The target was a transposase IS204/IS1001/IS1096/IS1165 zinc-finger domain-containing protein from Cyanobacteriota, possibly a single domain of it.

Target sequence: MQPLLTKLLNLPGVEVEDYYDLGDQLILDVEAQTDRATCPRCHQDSHHVHQNHPYLVRDLSISDRTVLLRVNRRQFKCLTFGKPFSEPLNFVGKRRKHTDRFCKAMVQQLIHSDAHNVAMNNGLTDEEVASIVKYIAKKT

Starting nanobody binder, numbered sequentially along the chain: QVQLVESGGGLVQPRGSLRLSCAASGFTDDNALMSWYRQAPGKEREMVSTIFLGGDYENYSDSVKGRFTISRDNAKNTVYLHMNSLKPEDTAVYYCNAFEKKNTPWGQGTQVTVSS

Here is the predicted structure of the unmutated complex.
């Protein structure tokens, strides 16, 4: 448990469990604070964790360090139908590799630049920037 | 408990190559962060390279970028450090570690010596 890093990260509903300082990159282990998730099919809550699928998600940099979140996205078992479902997270889209706030920051940079410059300045490919723009456009 | 055993060190001439192995026993974790560190005499232990077993992520310190490659063989529960273009300043004891929620203790390491 890292309460100072949890406050510094400032992602609602998320706790920082641990951190790994790799020099110019910082990896934070994060978990959702809730003990349940609502099934999208039956709309009932489940406390039955089926399995965990950790993955890395890039977030906004801190003091020129690239920040990666190792997200422990839990799968819960629907108690009505028995099918597993992934918990929703309010800071990253399903199967996305960047937090929503990172994606919004990239789109904001495009107001006064182009996709290639934004990609270069942020260590992204042109394809990643295009995907981010498409994703943010669909959310609005 | 996960136990990690380093091997593959030795004496090599400058510009030579070595492959270090980090064998995991006890259980397989497909989502671990596995790192190589090194410690030269009189210096602090420093990160060399990190791999995320759950996806596409590899990181390298500036001193080894372009010369070292980290890789894995999940069938053997083994992580490798492929060291090319070795320099005398790469001489150190090399350690691997898995950063789990429960810290894995450091092993004995494997000595790499690059003769000048």
């Amino acid at each position: 448990m890292q309460p100072l890093l949890t406050k510094l990260l400032n992602l609602p509903g998320v706790e920082v469990e641990d951190y790994y300082d790799l020099g110019d990159q910082l990896i934070l282990d994060v978990e959702a604070q809730t003990d349940r998730a609502t099934c999208p099919r039956c709309h009932q809550d489940s406390h039955h964790v089926h399995q965990n699928h950790p993955y890395l998600v890039r977030d906004l940099s801190i003091s020129d360090r690239t920040v990666l979140l190792r997200v422990n996205r839990r799968q819960f078992k629907c108690l009505t139908f028995g099918k597993p479902f992934s918990e929703p997270l309010n800071f990253v889209g399903k199967r996305r590799k960047h937090t929503d706030r990172f994606c919004k920051a990239m789109v904001q940079q495009l107001i006064h630049s182009d996709a290639h410059n934004v990609a270069m300045n942020n260590g992204l490919t042109d394809e990643e920037v295009a995907s981010i723009v498409k994703y943010i456009a669909k959310k609005t | 408990q996960v136990q990690l055993v380093e091997s593959g060190g030795g004496l090599v001439q400058p510009r030579g190559s070595l492959r270090l192995s980090c064998a995991a026993s006890g259980f397989t974790d497909d989502n671990a962060l596995m790192s190589w560190y090194r410690q030269a005499p009189g210096k602090e232990r420093e990160m060399v390279s990190t791999i995320f077993l759950g996806g596409d992520y590899e990181n390298y310190s500036d001193s080894v970028k372009g010369r070292f490659t980290i890789s894995r063989d999940n069938a053997k529960n083994t992580v490798y450090l492929h060291m090319n273009s070795l320099k005398p300043e790469d001489t150190a004891v090399y350690y691997c570690n898995a950063f789990e929620k429960k810290n894995t203790p450091w092993g004995q390491g494997t000595q790499v010596t690059v003769s000048s």

All structures and outcomes described here came from computational predictions, and no affinity was measured.

The first candidate changed binder Tyr57 to Leu and Asn59 to Gln, both in CDR2. Tyr57 had packed against target Leu22, Gln25, Ile27, Leu56 and Leu68 and hydrogen-bonded to Gln25, while Asn59 had only grazed target Leu22, Asp24 and Gln25. For this variant, the predicted affinity declined sharply. No reliable binding arrangement emerged. Losing the broad tyrosine ring and its hydroxyl was a plausible cause, although the mutations were not separated.

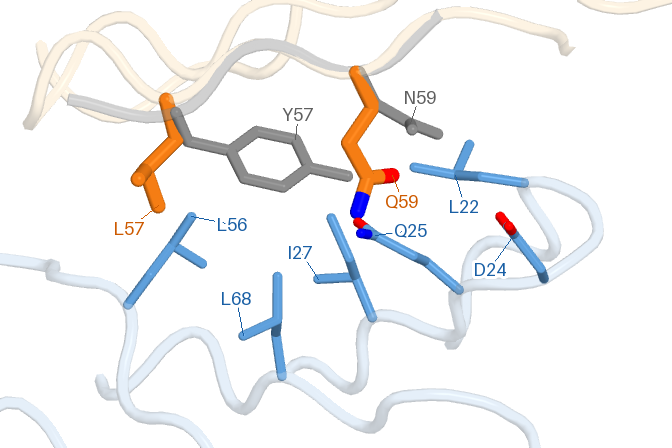
Tyr57 to Leu and Asn59 to Gln near target Leu22, Gln25 and Leu56, with old side chains gray, new ones orange and target residues blue. Only one of the repeated predictions is pictured each time, with dashes for its possible hydrogen bonds; the discussion ignores those that don't recur across predictions.

The next candidate combined Ala32 to Trp in CDR1 with Phe99 to Val in CDR3. Ala32 had brushed target Arg70, and Phe99 had packed against target Tyr20 and made a backbone hydrogen bond to Arg70. Upon these mutations, the complex was predicted to form more readily, and the candidate became the working design. Trp32 still only brushed Arg70, but Val99 kept both earlier interactions and also reached target Leu22 and Ile27. The binder shifted: its framework Tyr37 hydrogen-bonded to target Gln25 and the Leu22 backbone, and its Leu33 met target Leu56, while the Tyr57 bond to Gln25 was lost. The compact valine may have let the binder settle against this hydrophobic patch.

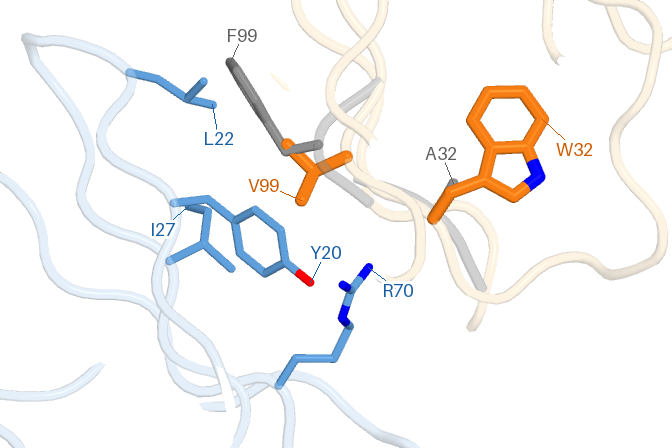
Phe99 to Val and Ala32 to Trp, with target Tyr20, Leu22, Ile27 and Arg70.

Binder Val99, which contacted target Tyr20, Leu22, Ile27 and Arg70, was then returned to Phe with Trp32 retained. In the model, this mutation seemed to hurt binding. Phe99 scarcely reached Tyr20, and the binder moved, losing the Tyr37 hydrogen bonds and the contact between Leu33 and target Leu56. This tied the preceding gain to valine, which was kept.

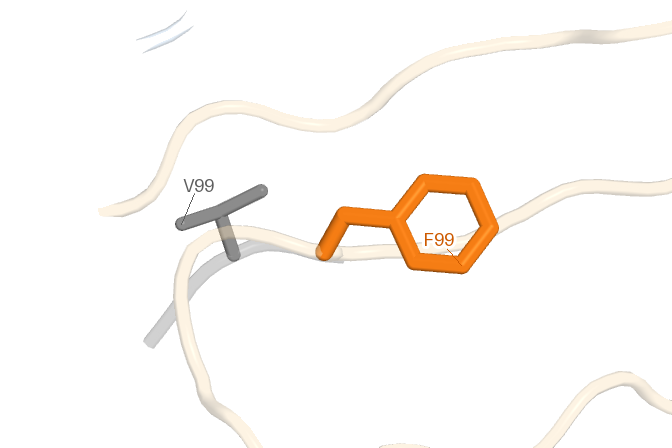
Val99 to Phe, with no target residue near enough to be drawn.

Another candidate carried Asp56 to Val in CDR2 and Thr104 to Arg in CDR3. Asp56 had made a backbone hydrogen bond to target Lys97, and Thr104 had rested on target Tyr20. With both mutations, the complex was expected to be much less stable. Val56 had no persistent contact, whereas Arg104 stayed on Tyr20 and formed a salt bridge with target Asp18. The binder shifted and again lost the Tyr37 hydrogen bonds, which the new charge pair apparently could not offset. Neither mutation could be blamed individually.

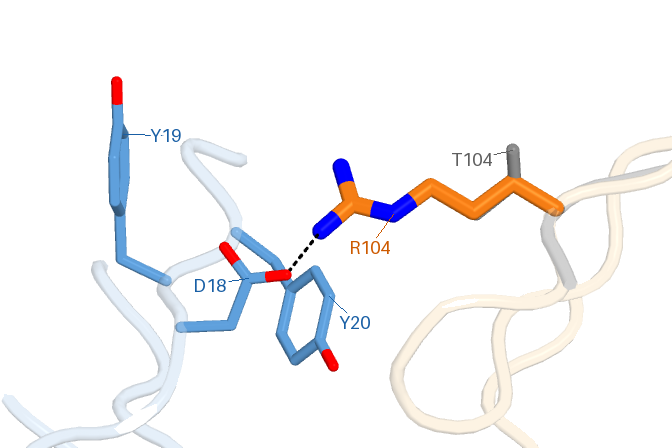
Thr104 to Arg, with target Asp18, Tyr19 and Tyr20.

Binder Thr104, lying against target Tyr20, was next changed to Leu alone. For this variant, the computed affinity held roughly steady, and the working design was retained. Leu104 packed against both Tyr20 and Leu22 of the target, but binder Val99 lost its own contact with Leu22. The longer side chain may simply have redistributed the hydrophobic packing.

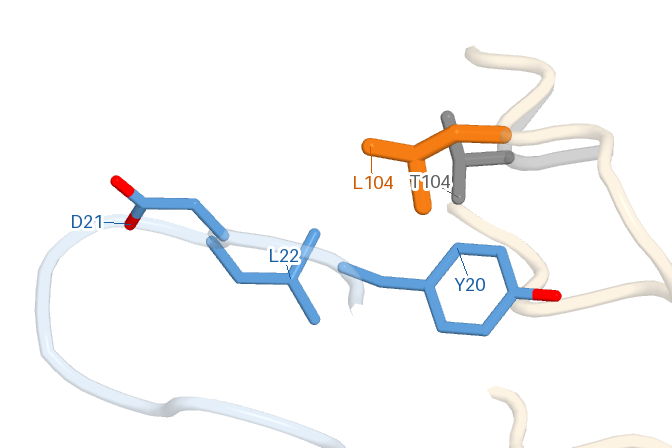
Thr104 to Leu, with target Tyr20, Asp21 and Leu22.

The following candidate changed Phe52 to Asn in CDR2, where the ring had lain against target Tyr55, Leu56 and Arg70. Upon this mutation, the modelled complex formed less readily. Asn52 made only a glancing contact with Leu56, and binder Val99 separated from target Leu22. A small polar amide was probably a poor substitute for a flat ring that could cover both a leucine and an arginine side chain.

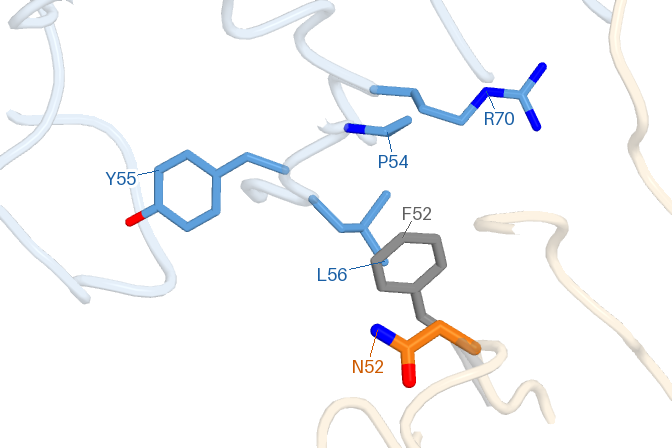
Phe52 to Asn, with target Pro54, Tyr55, Leu56 and Arg70.

Binder Leu33 to Phe, in CDR1, was then paired with Phe52 to Trp. Leu33 had packed against target Ile27 and Leu56, and Phe52 against target Tyr55, Leu56 and Arg70. By prediction, the pair hurt binding severely. Both residues extended their reach, Phe33 to target Leu22 and Trp52 to target Pro54. However, hydrogen bonds from binder Tyr37 and Thr50 to target Gln25 disappeared, as did the backbone bond between binder Met47 and target Asp24. The combined bulk may have held these polar partners apart.

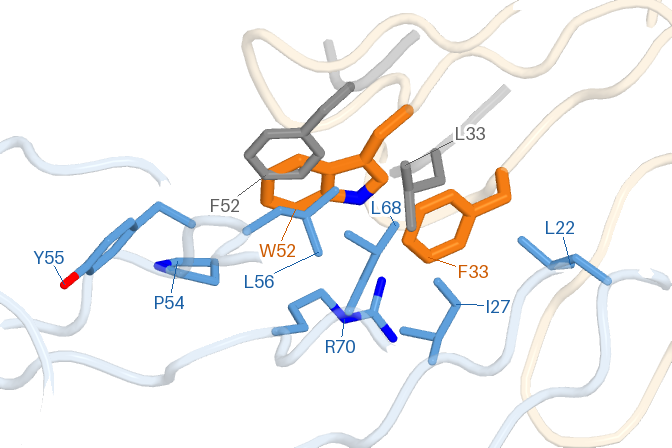
Leu33 to Phe and Phe52 to Trp, with target Leu22, Ile27, Pro54, Leu56 and Arg70.

A further candidate combined Leu53 to Ile in CDR2 with Val99 to Phe. Leu53 had no lasting contact with the target, whereas Val99 had engaged target Tyr20, Leu22, Ile27 and Arg70. With these mutations, the complex was expected to be far less stable. The binder could not be placed with confidence. Phe99 had already been unfavorable alone, and the contacts did not reveal whether Ile53 added to the loss.

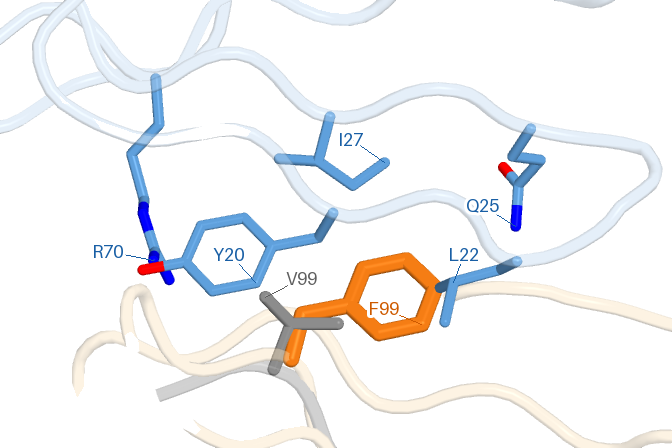
Val99 to Phe, with target Tyr20, Leu22, Gln25, Ile27 and Arg70.

Binder Asn31 to Ile, in CDR1, was next tested with Tyr57 to Phe. Asn31 had packed against target Pro54 and made a backbone hydrogen bond to target Arg70, while Tyr57 had covered target Leu56 and Leu68. For this variant, the predicted affinity fell steeply. Phe57 preserved both leucine contacts, but Ile31 no longer engaged the target. The binder shifted, bringing Trp32 onto target Tyr20, Ile27 and Arg70 and breaking the backbone bonds from Val99 to target Arg70 and from Lys102 to target Tyr20. Loss of the Asn31 contacts was a plausible trigger, but was not isolated.

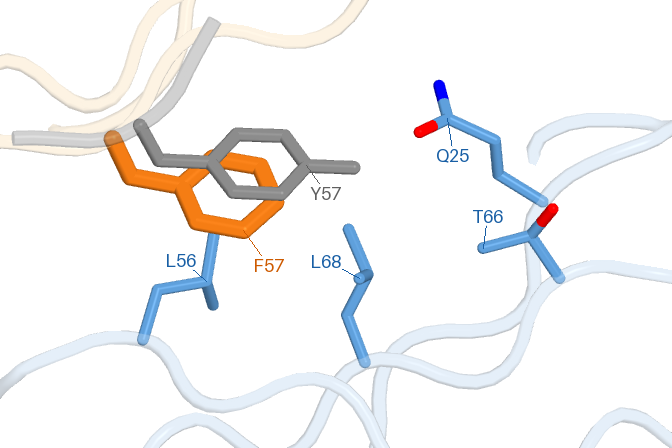
Tyr57 to Phe, with target Gln25, Leu56, Thr66 and Leu68.

Binder Phe52, which packed against target Tyr55, Leu56 and Arg70, was then changed to Met. Upon this mutation, the complex was computed to form less readily. Met52 retained Leu56 and Arg70 and exchanged Tyr55 for Pro54, while binder Asn31 lost its backbone bond to Arg70. Together with the asparagine result, this suggested that the shape of the phenyl ring mattered as well as its hydrophobicity.

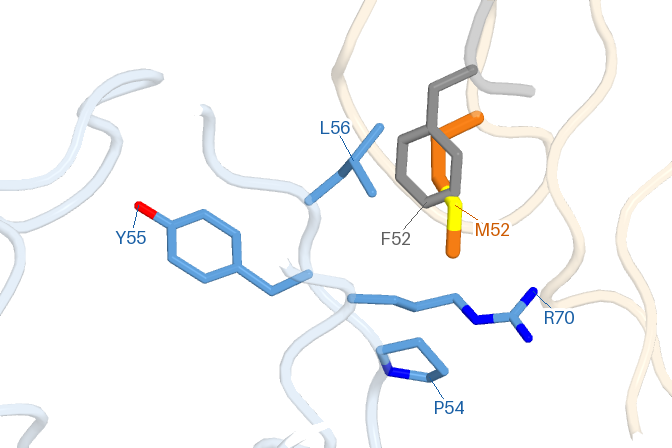
Phe52 to Met, with target Pro54, Tyr55, Leu56 and Arg70.

The next candidate returned binder Trp32, which had only skimmed target Arg70, to Ala. In the model, this mutation seemed to help binding, and the candidate became the working design. Ala32 touched Arg70 just as lightly, but neighboring binder Leu33 now packed against it. The tryptophan had apparently contributed little, and removing it may have given Leu33 room to approach.

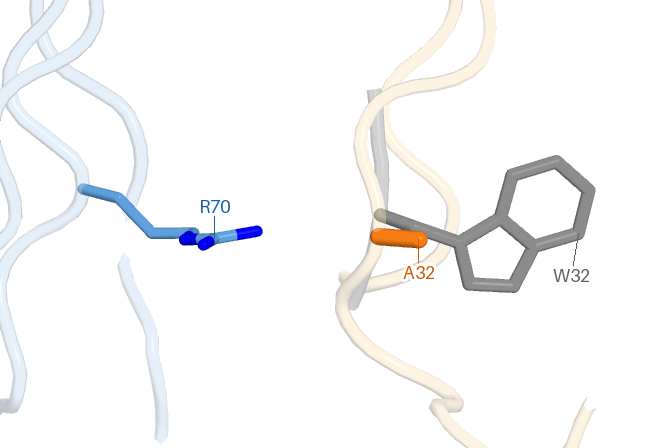
Trp32 to Ala, with target Arg70.

In this background, binder Val99 was changed to Gln at its site against target Tyr20, Leu22, Ile27 and Arg70. With this mutation, the complex was expected to be much less stable. Gln99 kept only Tyr20, and the binder moved, losing the hydrogen bonds from Tyr37 to target Gln25 and from Met47 to target Asp24. A longer, polar side chain probably suited the hydrophobic patch poorly.

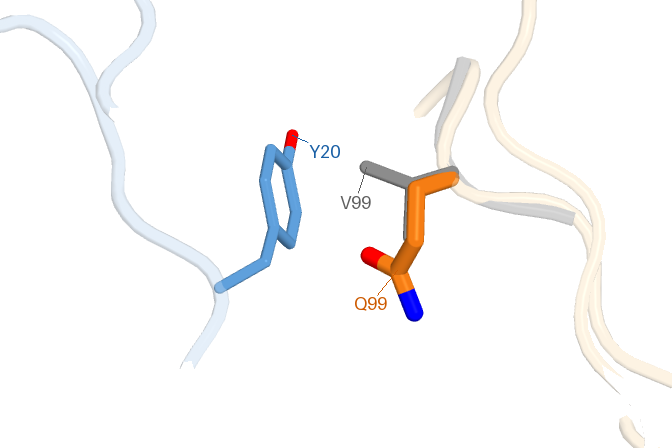
Val99 to Gln, with target Tyr20.

Binder Asp56, by then only marginally in contact with target Lys97, was changed to Thr. For this variant, the predicted affinity was essentially unchanged, and Asp56 was retained. Thr56 made the same faint contact, suggesting that the negative charge at this peripheral position had contributed little despite the nearby lysine.

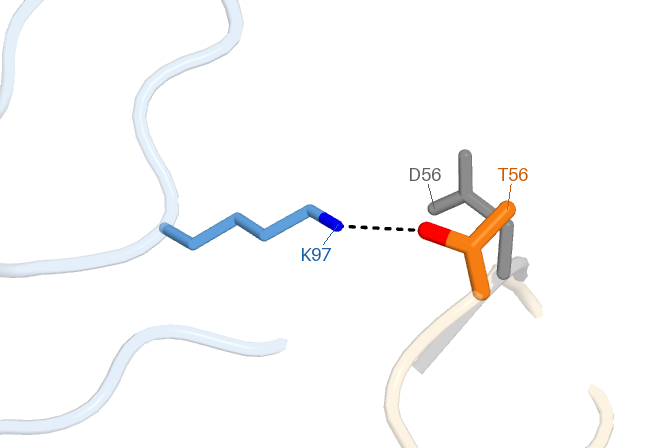
Asp56 to Thr, with target Lys97.

Another candidate joined Val99 to Phe with Lys102 to Tyr in CDR3. Val99 had contacted target Tyr20, Leu22, Ile27 and Arg70, and Lys102 had formed a salt bridge with target Asp18 and a backbone hydrogen bond to Tyr20. Upon these mutations, the modelled complex formed far less readily. The binder shifted, and Phe99 left Leu22 and Ile27 to lie against target Asp18, Tyr19, Tyr20, Asp29 and Arg70. Tyr102 merely grazed target Glu17 and Asp18. Both the displaced packing and the lost salt bridge may have contributed.

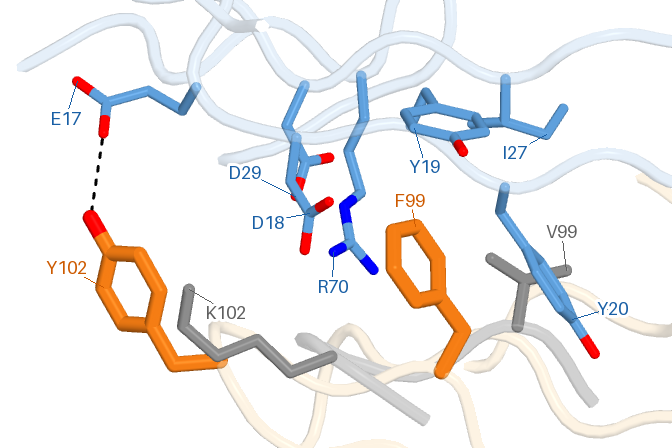
Val99 to Phe and Lys102 to Tyr, with target Glu17, Asp18, Tyr20 and Arg70.

Val99 to Phe was also combined with Asn103 to Thr in CDR3. Val99 had engaged target Tyr20, Leu22, Ile27 and Arg70, while Asn103 had lightly touched Tyr20. By prediction, the combination hurt binding greatly. Thr103 made no stable contact, and Phe99 packed against Tyr20 and Leu22, with a backbone bond to Tyr20, but lost Ile27 and Arg70. The binder again shifted and gave up its Tyr37 and Met47 hydrogen bonds. This was consistent with a poorly fitting ring at position 99, although a role for Thr103 could not be excluded.

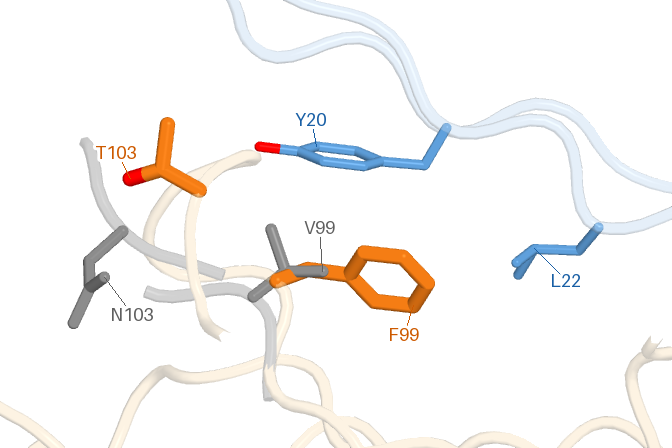
Val99 to Phe and Asn103 to Thr, with target Tyr20 and Leu22.

The best design overall differed from the start only by Phe99 to Val, yet it was predicted to bind far better, with a confidently modelled interface.

Final sequence: QVQLVESGGGLVQPRGSLRLSCAASGFTDDNALMSWYRQAPGKEREMVSTIFLGGDYENYSDSVKGRFTISRDNAKNTVYLHMNSLKPEDTAVYYCNAVEKKNTPWGQGTQVTVSS

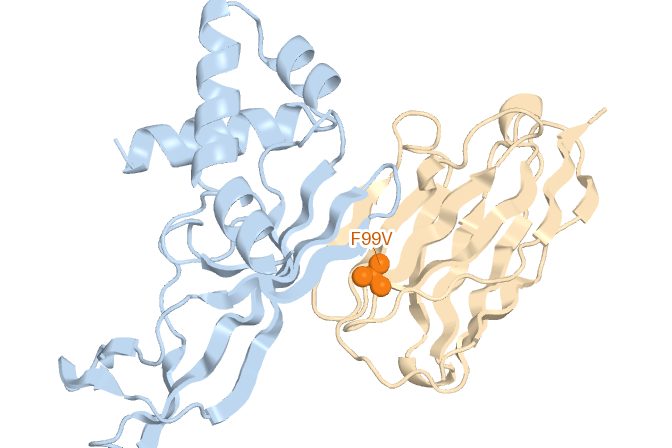
The final complex, with the target pale blue, the binder pale orange and the changed side chain as orange spheres.

Overall, the predictions favored a compact hydrophobic valine at binder position 99, against target Tyr20, Leu22 and Ile27. They favored phenylalanine at 52, against target Leu56 and Arg70, and alanine over tryptophan at 32. Binder Leu33 and Tyr57 extended the hydrophobic contact to target Leu56 and Leu68, although their replacements were tested only in pairs.

Polar contacts surrounded this core. Binder Asn31, Val99 and Glu100 made backbone hydrogen bonds to target Arg70, Glu100 and Lys102 did so to target Tyr20, and Lys102 paired with target Asp18. Binder Tyr37 and Thr50 bonded to target Gln25, and Met47 to target Asp24. Threonine at binder position 56 and leucine at 104 were tolerated without benefit. The predictions disfavored Phe or Gln at 99, Asn or Met at 52, joint enlargement of 33 and 52, and added contacts that came at the expense of the surrounding hydrogen bonds.